The binder covered a mostly helical face of the flagellar protein FliS from a Planctomycetales bacterium, where exposed hydrophobic side chains lay among arginines and glutamates. All structures and outcomes here came from computational prediction, and none from experiment.

Target sequence: MVEAYSTQEANSWTRIEMLIELYDATIAALEDARDAQRENRESDLYSHLLRGNRLMFGIIAGINRDVSEIGGDIERLCLFVVSCIRERNLDPAIKVLQTLRDGFEGIREQAIELERQGEVPDLSTDTSLISVA

Starting binder, a 94-residue minibinder: MEERDDLLRDLLGFLLGMLFGPIFGGKPPPYYELFERNPSLRRRYAALDEANARLIEEAEAIVERADDPSPDLKRNLRFMKEIREALEAIEAAE

Modelled complex:
Amino acid sequence: MVEAYSTQEANSWTRIEMLIELYDATIAALEDARDAQRENRESDLYSHLLRGNRLMFGIIAGINRDVSEIGGDIERLCLFVVSCIRERNLDPAIKVLQTLRDGFEGIREQAIELERQGEVPDLSTDTSLISVA
Amino acid sequence: MEERDDLLRDLLGFLLGMLFGPIFGGKPPPYYELFERNPSLRRRYAALDEANARLIEEAEAIVERADDPSPDLKRNLRFMKEIREALEAIEAAE
């Protein structure tokens, strides 16, 4: 059995791990939608499309475009996914999300290590609300 | 720095609620409070909601014409409409 993180070790609240989980949940929703679409299960299709859209709202909301051009590129890809969901073009949407997810997975352990060591900049995912100061 | 911590915890709590709420019986995110504290986030959600208005309308039509609409469809439709209701409530309070 793989030893799981404990809440006392603070590793259960890493930003990269939450982001990867969000991408995984979205991919699963769109894969379920694709299955429902192929099987003509209309009610299930729309349930999964709506869930996928809600999750995409969360992903897009978490992107900080102001820190790097990479954030802007990721946002454009996520907006493409939303457009694909609207058009029921689910294969390209899933592929884009898998590509992004794999990219985050590739840096996962480095990102966890930086957060554990306190090397992460102060609230690097924070938004312009902090600029109120 | 504490204001950044509070905002980050609210955003992560919101994301965790979205991700794990249906699985672990969590309560709906408090969109009104989130949008009230986060005008930039509110604007991004409003644009996304507008872009997906047709999908919501189509889902509503399916629920109305179904003899026994899926509980999952009704729940996911409700989640999307809660976002819209929070956006409208803030606009009305302006």

## Mutant 1: position 24

The predicted affinity conferred by Phe24 to Tyr exceeded that of the starting design. This binder loop residue had no steady contact as Phe, and as Tyr it only grazed target Thr7. The pose shifted and binder Leu15 gained packing on target Leu22, so the benefit may have been indirect. This mutant became the running best.

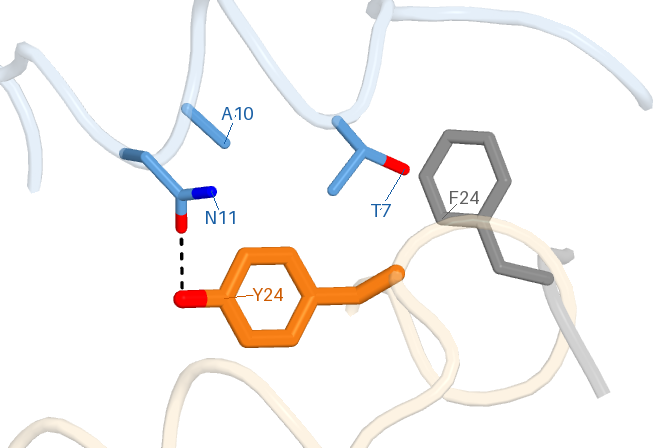
Phe24 to Tyr near target Thr7, Ala10 and Asn11, with the old side chain gray, the new one orange and target residues blue. Dashes in these pictures mark polar contacts in a single prediction; only those that persist from model to model count as bonds in the text.

## Mutant 2: positions 16, 18 and 20

Given Leu16 to Phe, Met18 to Ala and Phe20 to Tyr, all in helix 1, modelled binding dropped sharply. Binder Leu16 had packed on target Met18, binder Met18 on target Arg54, Leu55 and Gly58, and binder Phe20 on target Tyr5. In the shifted pose, their replacements made glancing contacts at most. Lost hydrophobic packing was a plausible cause, though no single mutation could be blamed.

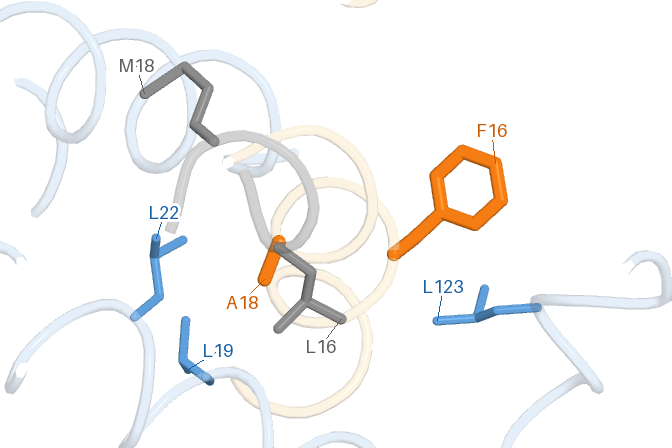
Leu16 to Phe and Met18 to Ala, with target Leu19, Leu22 and Leu123.

## Mutant 3: positions 20, 48 and 62

After Phe20 to Met, Leu48 to Pro and Ile62 to Val, predicted binding deteriorated severely, and the binder could not be placed reliably. Leu48 in helix 3 had rested on target Phe57, Ile60 and Val82, and Ile62 in helix 4 on target Glu42 and Tyr46. Proline disrupts helices, making it the obvious suspect, but the other mutations may have cost packing too.

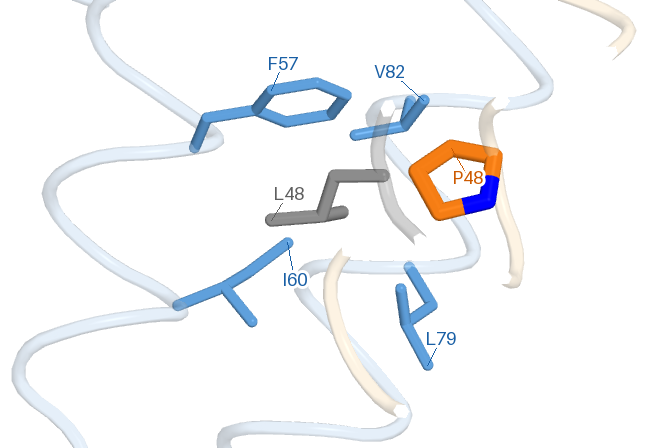
Leu48 to Pro, with target Phe57, Ile60, Leu79 and Val82.

## Mutant 4: position 17

With the running best as the baseline, Gly17 to Ala lowered predicted affinity. Neither residue made steady contact from this helix 1 position. The pose moved and binder Leu55 picked up target Asn53, but the contacts did not explain the loss.

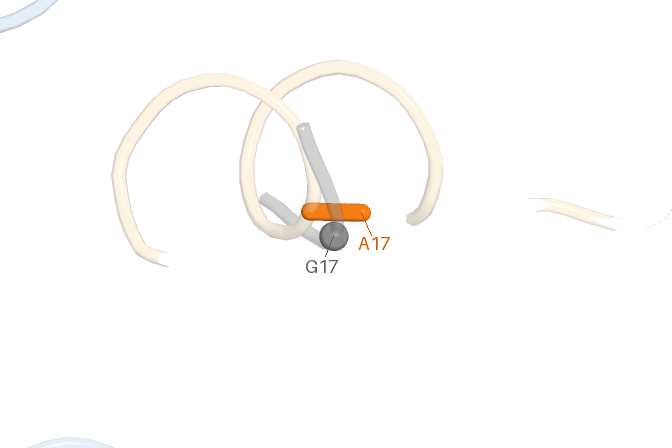
Gly17 to Ala, with no target residue close enough to draw.

## Mutant 5: positions 8, 52 and 59

Once Leu8 to Arg, Asn52 to Thr and Ala59 to Val were in the sequence, expected affinity was much lower. Leu8 in helix 1 had packed on target Arg15, whereas Arg8 only brushed target Glu119. Loop residue 52 traded its hydrogen bond to target Asn53 for packing on Asn53 and Val82, while Val59 in helix 4 leaned on target Tyr46. The pose shifted, and binder Arg44 lost its salt bridge to target Glu75. The new packing apparently did not make up for the losses.

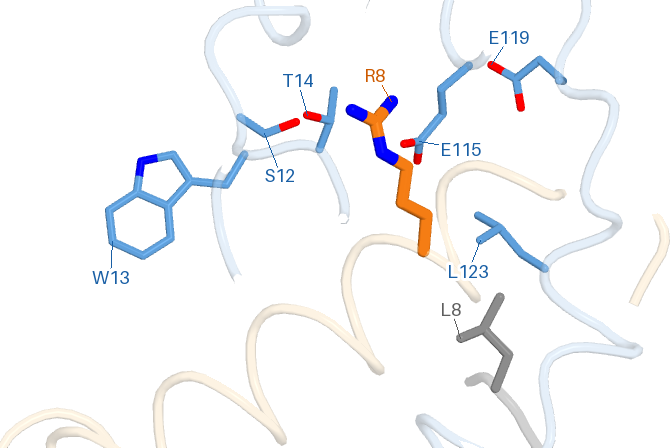
Leu8 to Arg, with target residues including Trp13, Glu115 and Glu119.

## Mutant 6: positions 20, 48 and 80

Together, Phe20 to Gly, Leu48 to Ile and Met80 to Leu were predicted to be highly detrimental to binding. Ile48 kept the old partners and added target Leu79, and Leu80 in helix 5 still met target Leu50, Arg54 and Phe57. Gly20, however, lost target Tyr5, and in the altered pose binder Asn76 lost a hydrogen bond to target Ser47. Swapping an aromatic ring for flexible glycine may have weakened helix 1.

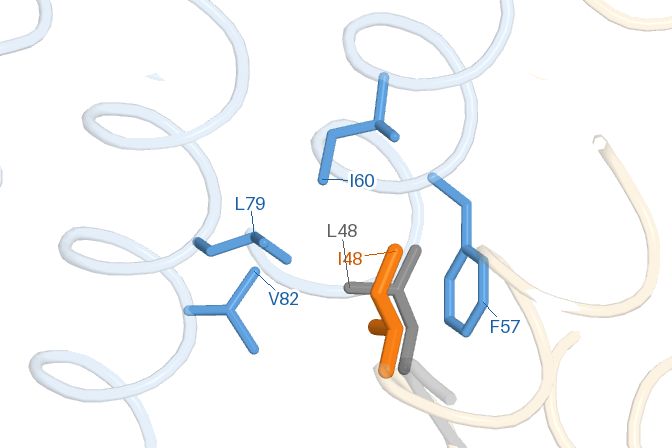
Leu48 to Ile, with target Phe57, Ile60, Leu79 and Val82.

## Mutant 7: position 51

The computed affinity conferred by Ala51 to Glu roughly equalled that of the running best, which stayed in place. Ala51 in helix 3 had made a backbone hydrogen bond to target Arg86. In a shifted pose, Glu51 packed on that arginine and formed a salt bridge with it. Exposed charge pairs often gain little over being solvated, which might explain the tie.

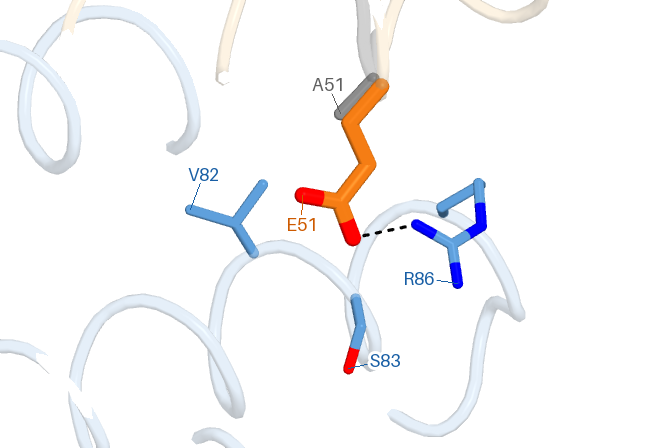
Ala51 to Glu, with target Val82, Ser83 and Arg86.

## Mutant 8: position 5

Given Asp5 to Val, predicted binding dropped steeply. The pose changed, yet neither side chain touched the target steadily, so the contacts offered no explanation. Aspartate often stabilizes the start of a helix, and valine may have suited the start of helix 1 less well.

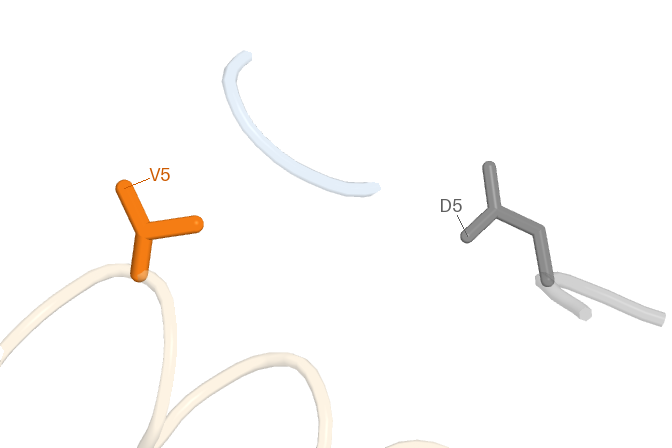
Asp5 to Val, with no target residue near enough to show.

## Mutant 9: positions 19, 23 and 48

After Leu19 to Ala, Ile23 to Val and Leu48 to Ile, modelled binding deteriorated. Leu19 in helix 1 had packed on target Glu21, Leu22 and Ala25, while Ala19 only skimmed target Leu22 and Leu55. Loop residue 23 stayed marginal, and Ile48 kept just target Phe57 as the pose moved. Thinner hydrophobic coverage probably contributed.

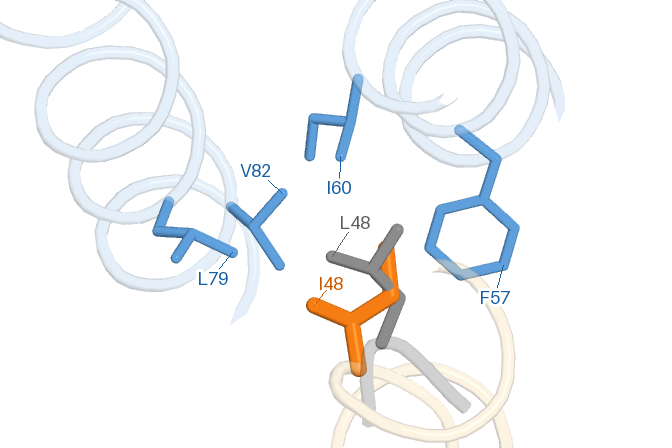
Leu48 to Ile, with target Phe57, Ile60, Leu79 and Val82.

## Mutant 10: positions 55, 73 and 76

Against the running best, Leu55 to Tyr, Leu73 to Ile and Asn76 to Asp greatly lowered predicted affinity, leaving no trustworthy pose. Leu55 in helix 4 had sat on target Tyr46, Leu49 and Leu50. In helix 5, Leu73 had covered target Ser43, Tyr46 and Ser47, and Asn76 had hydrogen bonded to Ser47. Tyrosine may have been too bulky, and aspartate lacks asparagine's side-chain hydrogen bond donor.

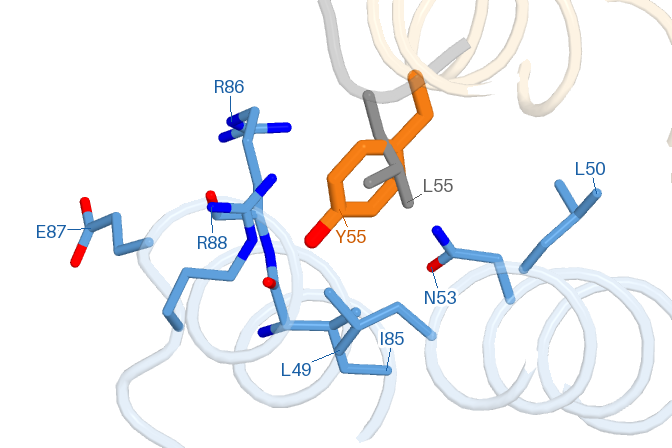
Leu55 to Tyr, with target residues including Leu49, Leu50 and Asn53.

## Mutant 11: position 52

With Asn52 to Leu in the sequence, expected affinity was far lower, and no dependable complex emerged. Leucine could not replace the side-chain hydrogen bonding of Asn52, whose partner had been target Asn53. Asparagine may also have shaped the loop between binder helices 3 and 4.

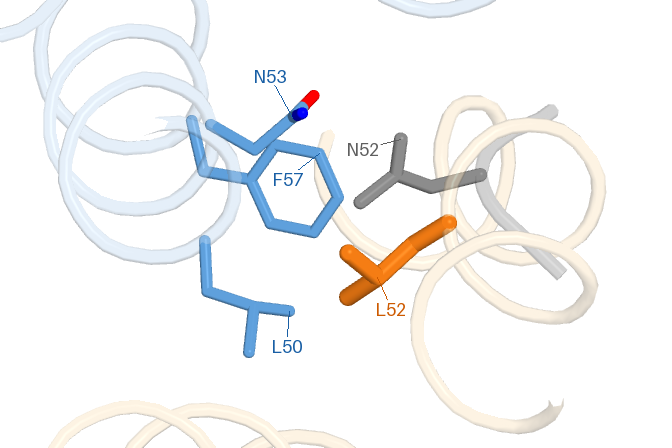
Asn52 to Leu, with target Leu50, Asn53 and Phe57.

## Mutant 12: positions 11, 58 and 62

The combination of Leu11 to Glu, Glu58 to Arg and Ile62 to Leu was likely, by prediction, to be very detrimental to binding. Glu58 in helix 4 had hydrogen bonded to target Tyr46 and paired with target Arg88. Arg58 lost both interactions and set a positive charge beside Arg88, so repulsion was a reasonable suspect. In the shifted pose, Leu62 kept its partners, while position 11 in helix 1 lost a faint touch on target Gly62.

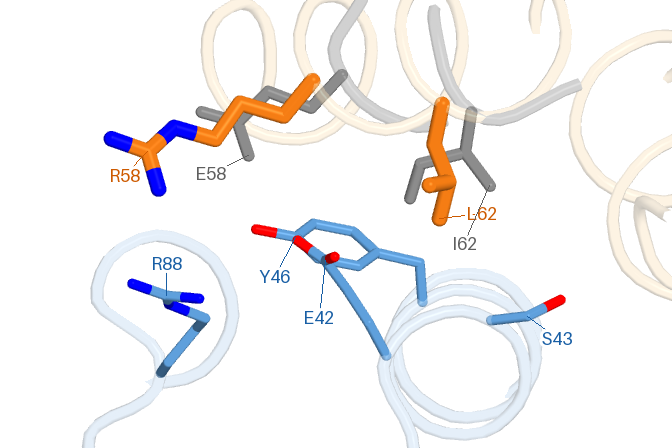
Glu58 to Arg and Ile62 to Leu, with target Glu42, Ser43, Tyr46 and Arg88.

## Mutant 13: positions 19, 48 and 76

The predicted affinity conferred by Leu19 to Trp, Leu48 to Thr and Asn76 to Met trailed far behind that of the running best. No pose was reliable enough to read. Tryptophan may have crowded the site by target Leu22, threonine brought a hydroxyl to the greasy patch around target Phe57, and methionine gave up the hydrogen bonding to target Ser47.

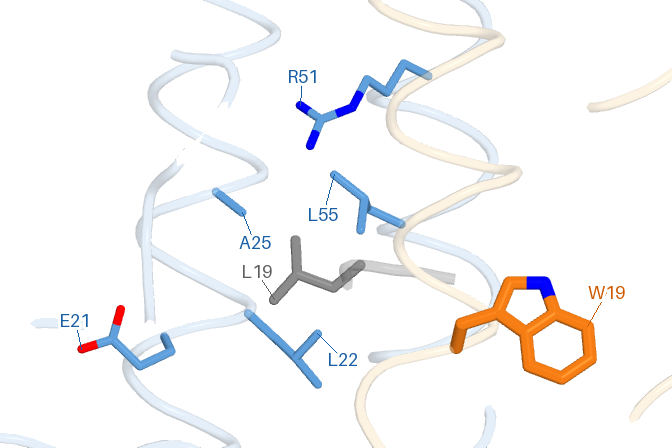
Leu19 to Trp, overlaid on the earlier pose with target Glu21, Leu22 and Ala25.

## Mutant 14: positions 12, 44 and 73

Given Leu12 to His, Arg44 to Leu and Leu73 to Ile, computed binding dropped heavily, and the binder's placement became uncertain. Arg44 in helix 3 had hydrogen bonded to the backbone of target Ile60 and Ile63 and paired with target Glu75, neither of which a leucine side chain can do. Leu12 in helix 1 had packed on target Arg15, Met18 and Leu123, so a polar histidine there could also have hurt.

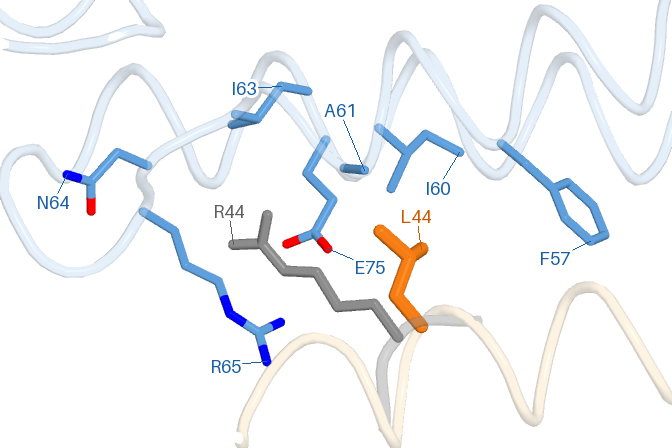
Arg44 to Leu, overlaid on the earlier pose with target Ile60, Ile63, Arg65 and Glu75.

## Mutant 15: positions 45, 66 and 76

After Tyr45 to Val, Ala66 to Glu and Asn76 to Glu, predicted binding improved. Position 76 exchanged its hydrogen bonds to target Ser47 for a salt bridge with target Arg54, still packing on Leu50 and Arg51. Val45 in helix 3 kept target Phe57 but released Ala61, and binder Phe14 now packed on both, perhaps using the vacated room.

Loop residue 66, previously without steady contact, put a like charge near target Glu42, and binder Arg44 lost its bridge to Glu75. The gains apparently outweighed these costs, and all three mutations were carried forward.

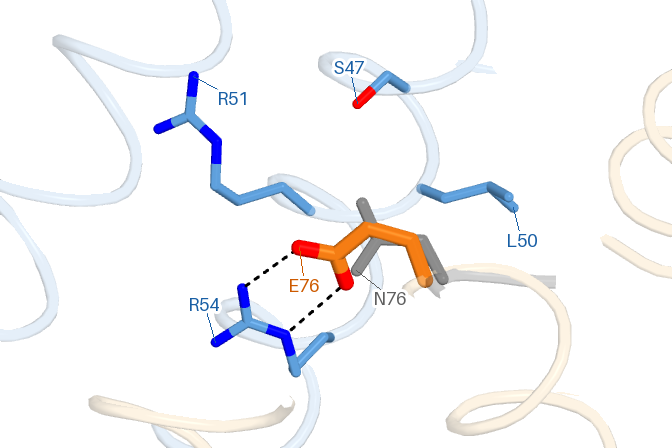
Asn76 to Glu, with target Ser47, Leu50, Arg51 and Arg54.

## Mutant 16: positions 18, 45 and 76

Relative to the new running best, Met18 to Ile, Val45 to Tyr and Glu76 to Val sharply lowered modelled affinity, with no credible pose. Binder Met18 had lain across target Arg54, Phe57 and Gly58, where branched isoleucine might have fitted poorly. Val76 could not pair with Arg54, and the restored Tyr45 may have competed with binder Phe14 for space.

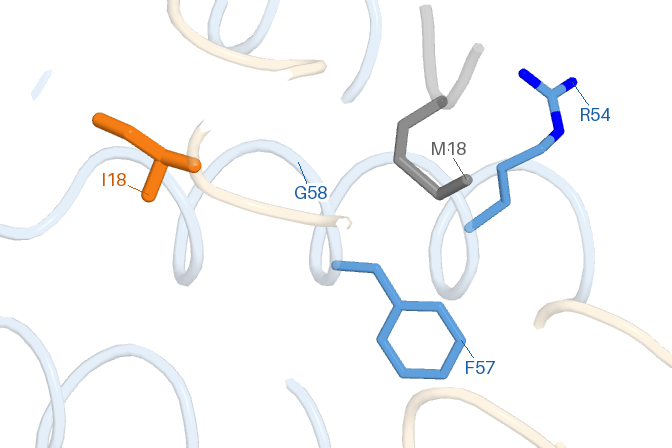
Met18 to Ile, overlaid on the earlier pose with target Arg54, Phe57 and Gly58.

## Mutant 17: positions 17, 48 and 51

Once Gly17 to Ala, Leu48 to Ile and Ala51 to Glu were in the sequence, predicted affinity was higher, and all three were kept. Ala17, like the glycine, only grazed target Arg54. Ile48 retained target Phe57, Ile60 and Val82, exchanging Met56 and Leu79 for Cys78. Glu51 kept the backbone hydrogen bond to target Arg86 and added a salt bridge to it, plus packing on Val82 and Ser83.

Earlier, Ala17 alone had fared worse, Glu51 alone had tied, and Ile48 had appeared only in losing combinations. Their effects therefore seemed to depend on each other or on the changed background.

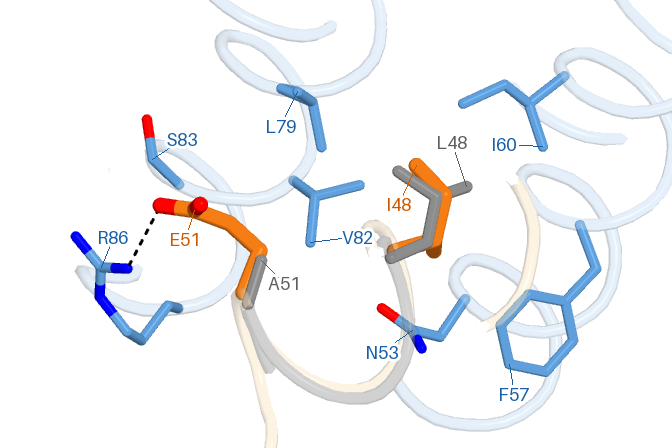
Leu48 to Ile and Ala51 to Glu, with target residues including Phe57, Ile60, Val82 and Arg86.

## What the predictions favored

Mutant 17 was the best overall, with a confidently modelled interface and far better predicted binding than the start. It carried Ala17, Tyr24, Val45, Ile48, Glu51, Glu66 and Glu76.

Final sequence: MEERDDLLRDLLGFLLAMLFGPIYGGKPPPYYELFERNPSLRRRVAAIDEENARLIEEAEAIVEREDDPSPDLKRELRFMKEIREALEAIEAAE

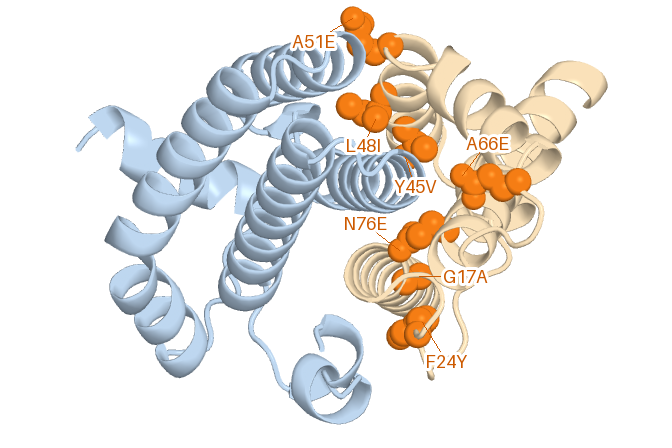
The final complex, with the target pale blue, the binder pale orange and side chains that differ from the start as orange spheres.

The predictions favored hydrophobic cover for target Phe57, supplied by binder Phe14, Met18, Val45, Ile48, Met80 and Ile83. On either side, binder Leu12, Leu15, Leu16 and Leu19 covered the patch around target Met18 and Leu22, while binder Leu55, Ile62 and Leu73 surrounded target Tyr46.

Around that core, the favored design placed glutamates at binder positions 51, 58 and 76, facing target Arg86, Arg88 and Arg54. Binder Arg43 and Arg65 paired with target Glu75 and Glu42, and binder Arg44 hydrogen bonded to the backbone around target Ile60.

The clearest things to avoid, each tested alone, were leucine for binder Asn52 and valine for binder Asp5. Combined mutations argued more tentatively against shrinking binder Met18, Leu19 or Phe20, putting proline or a polar residue at 48, removing Arg44, and facing target Arg88 with a positive charge.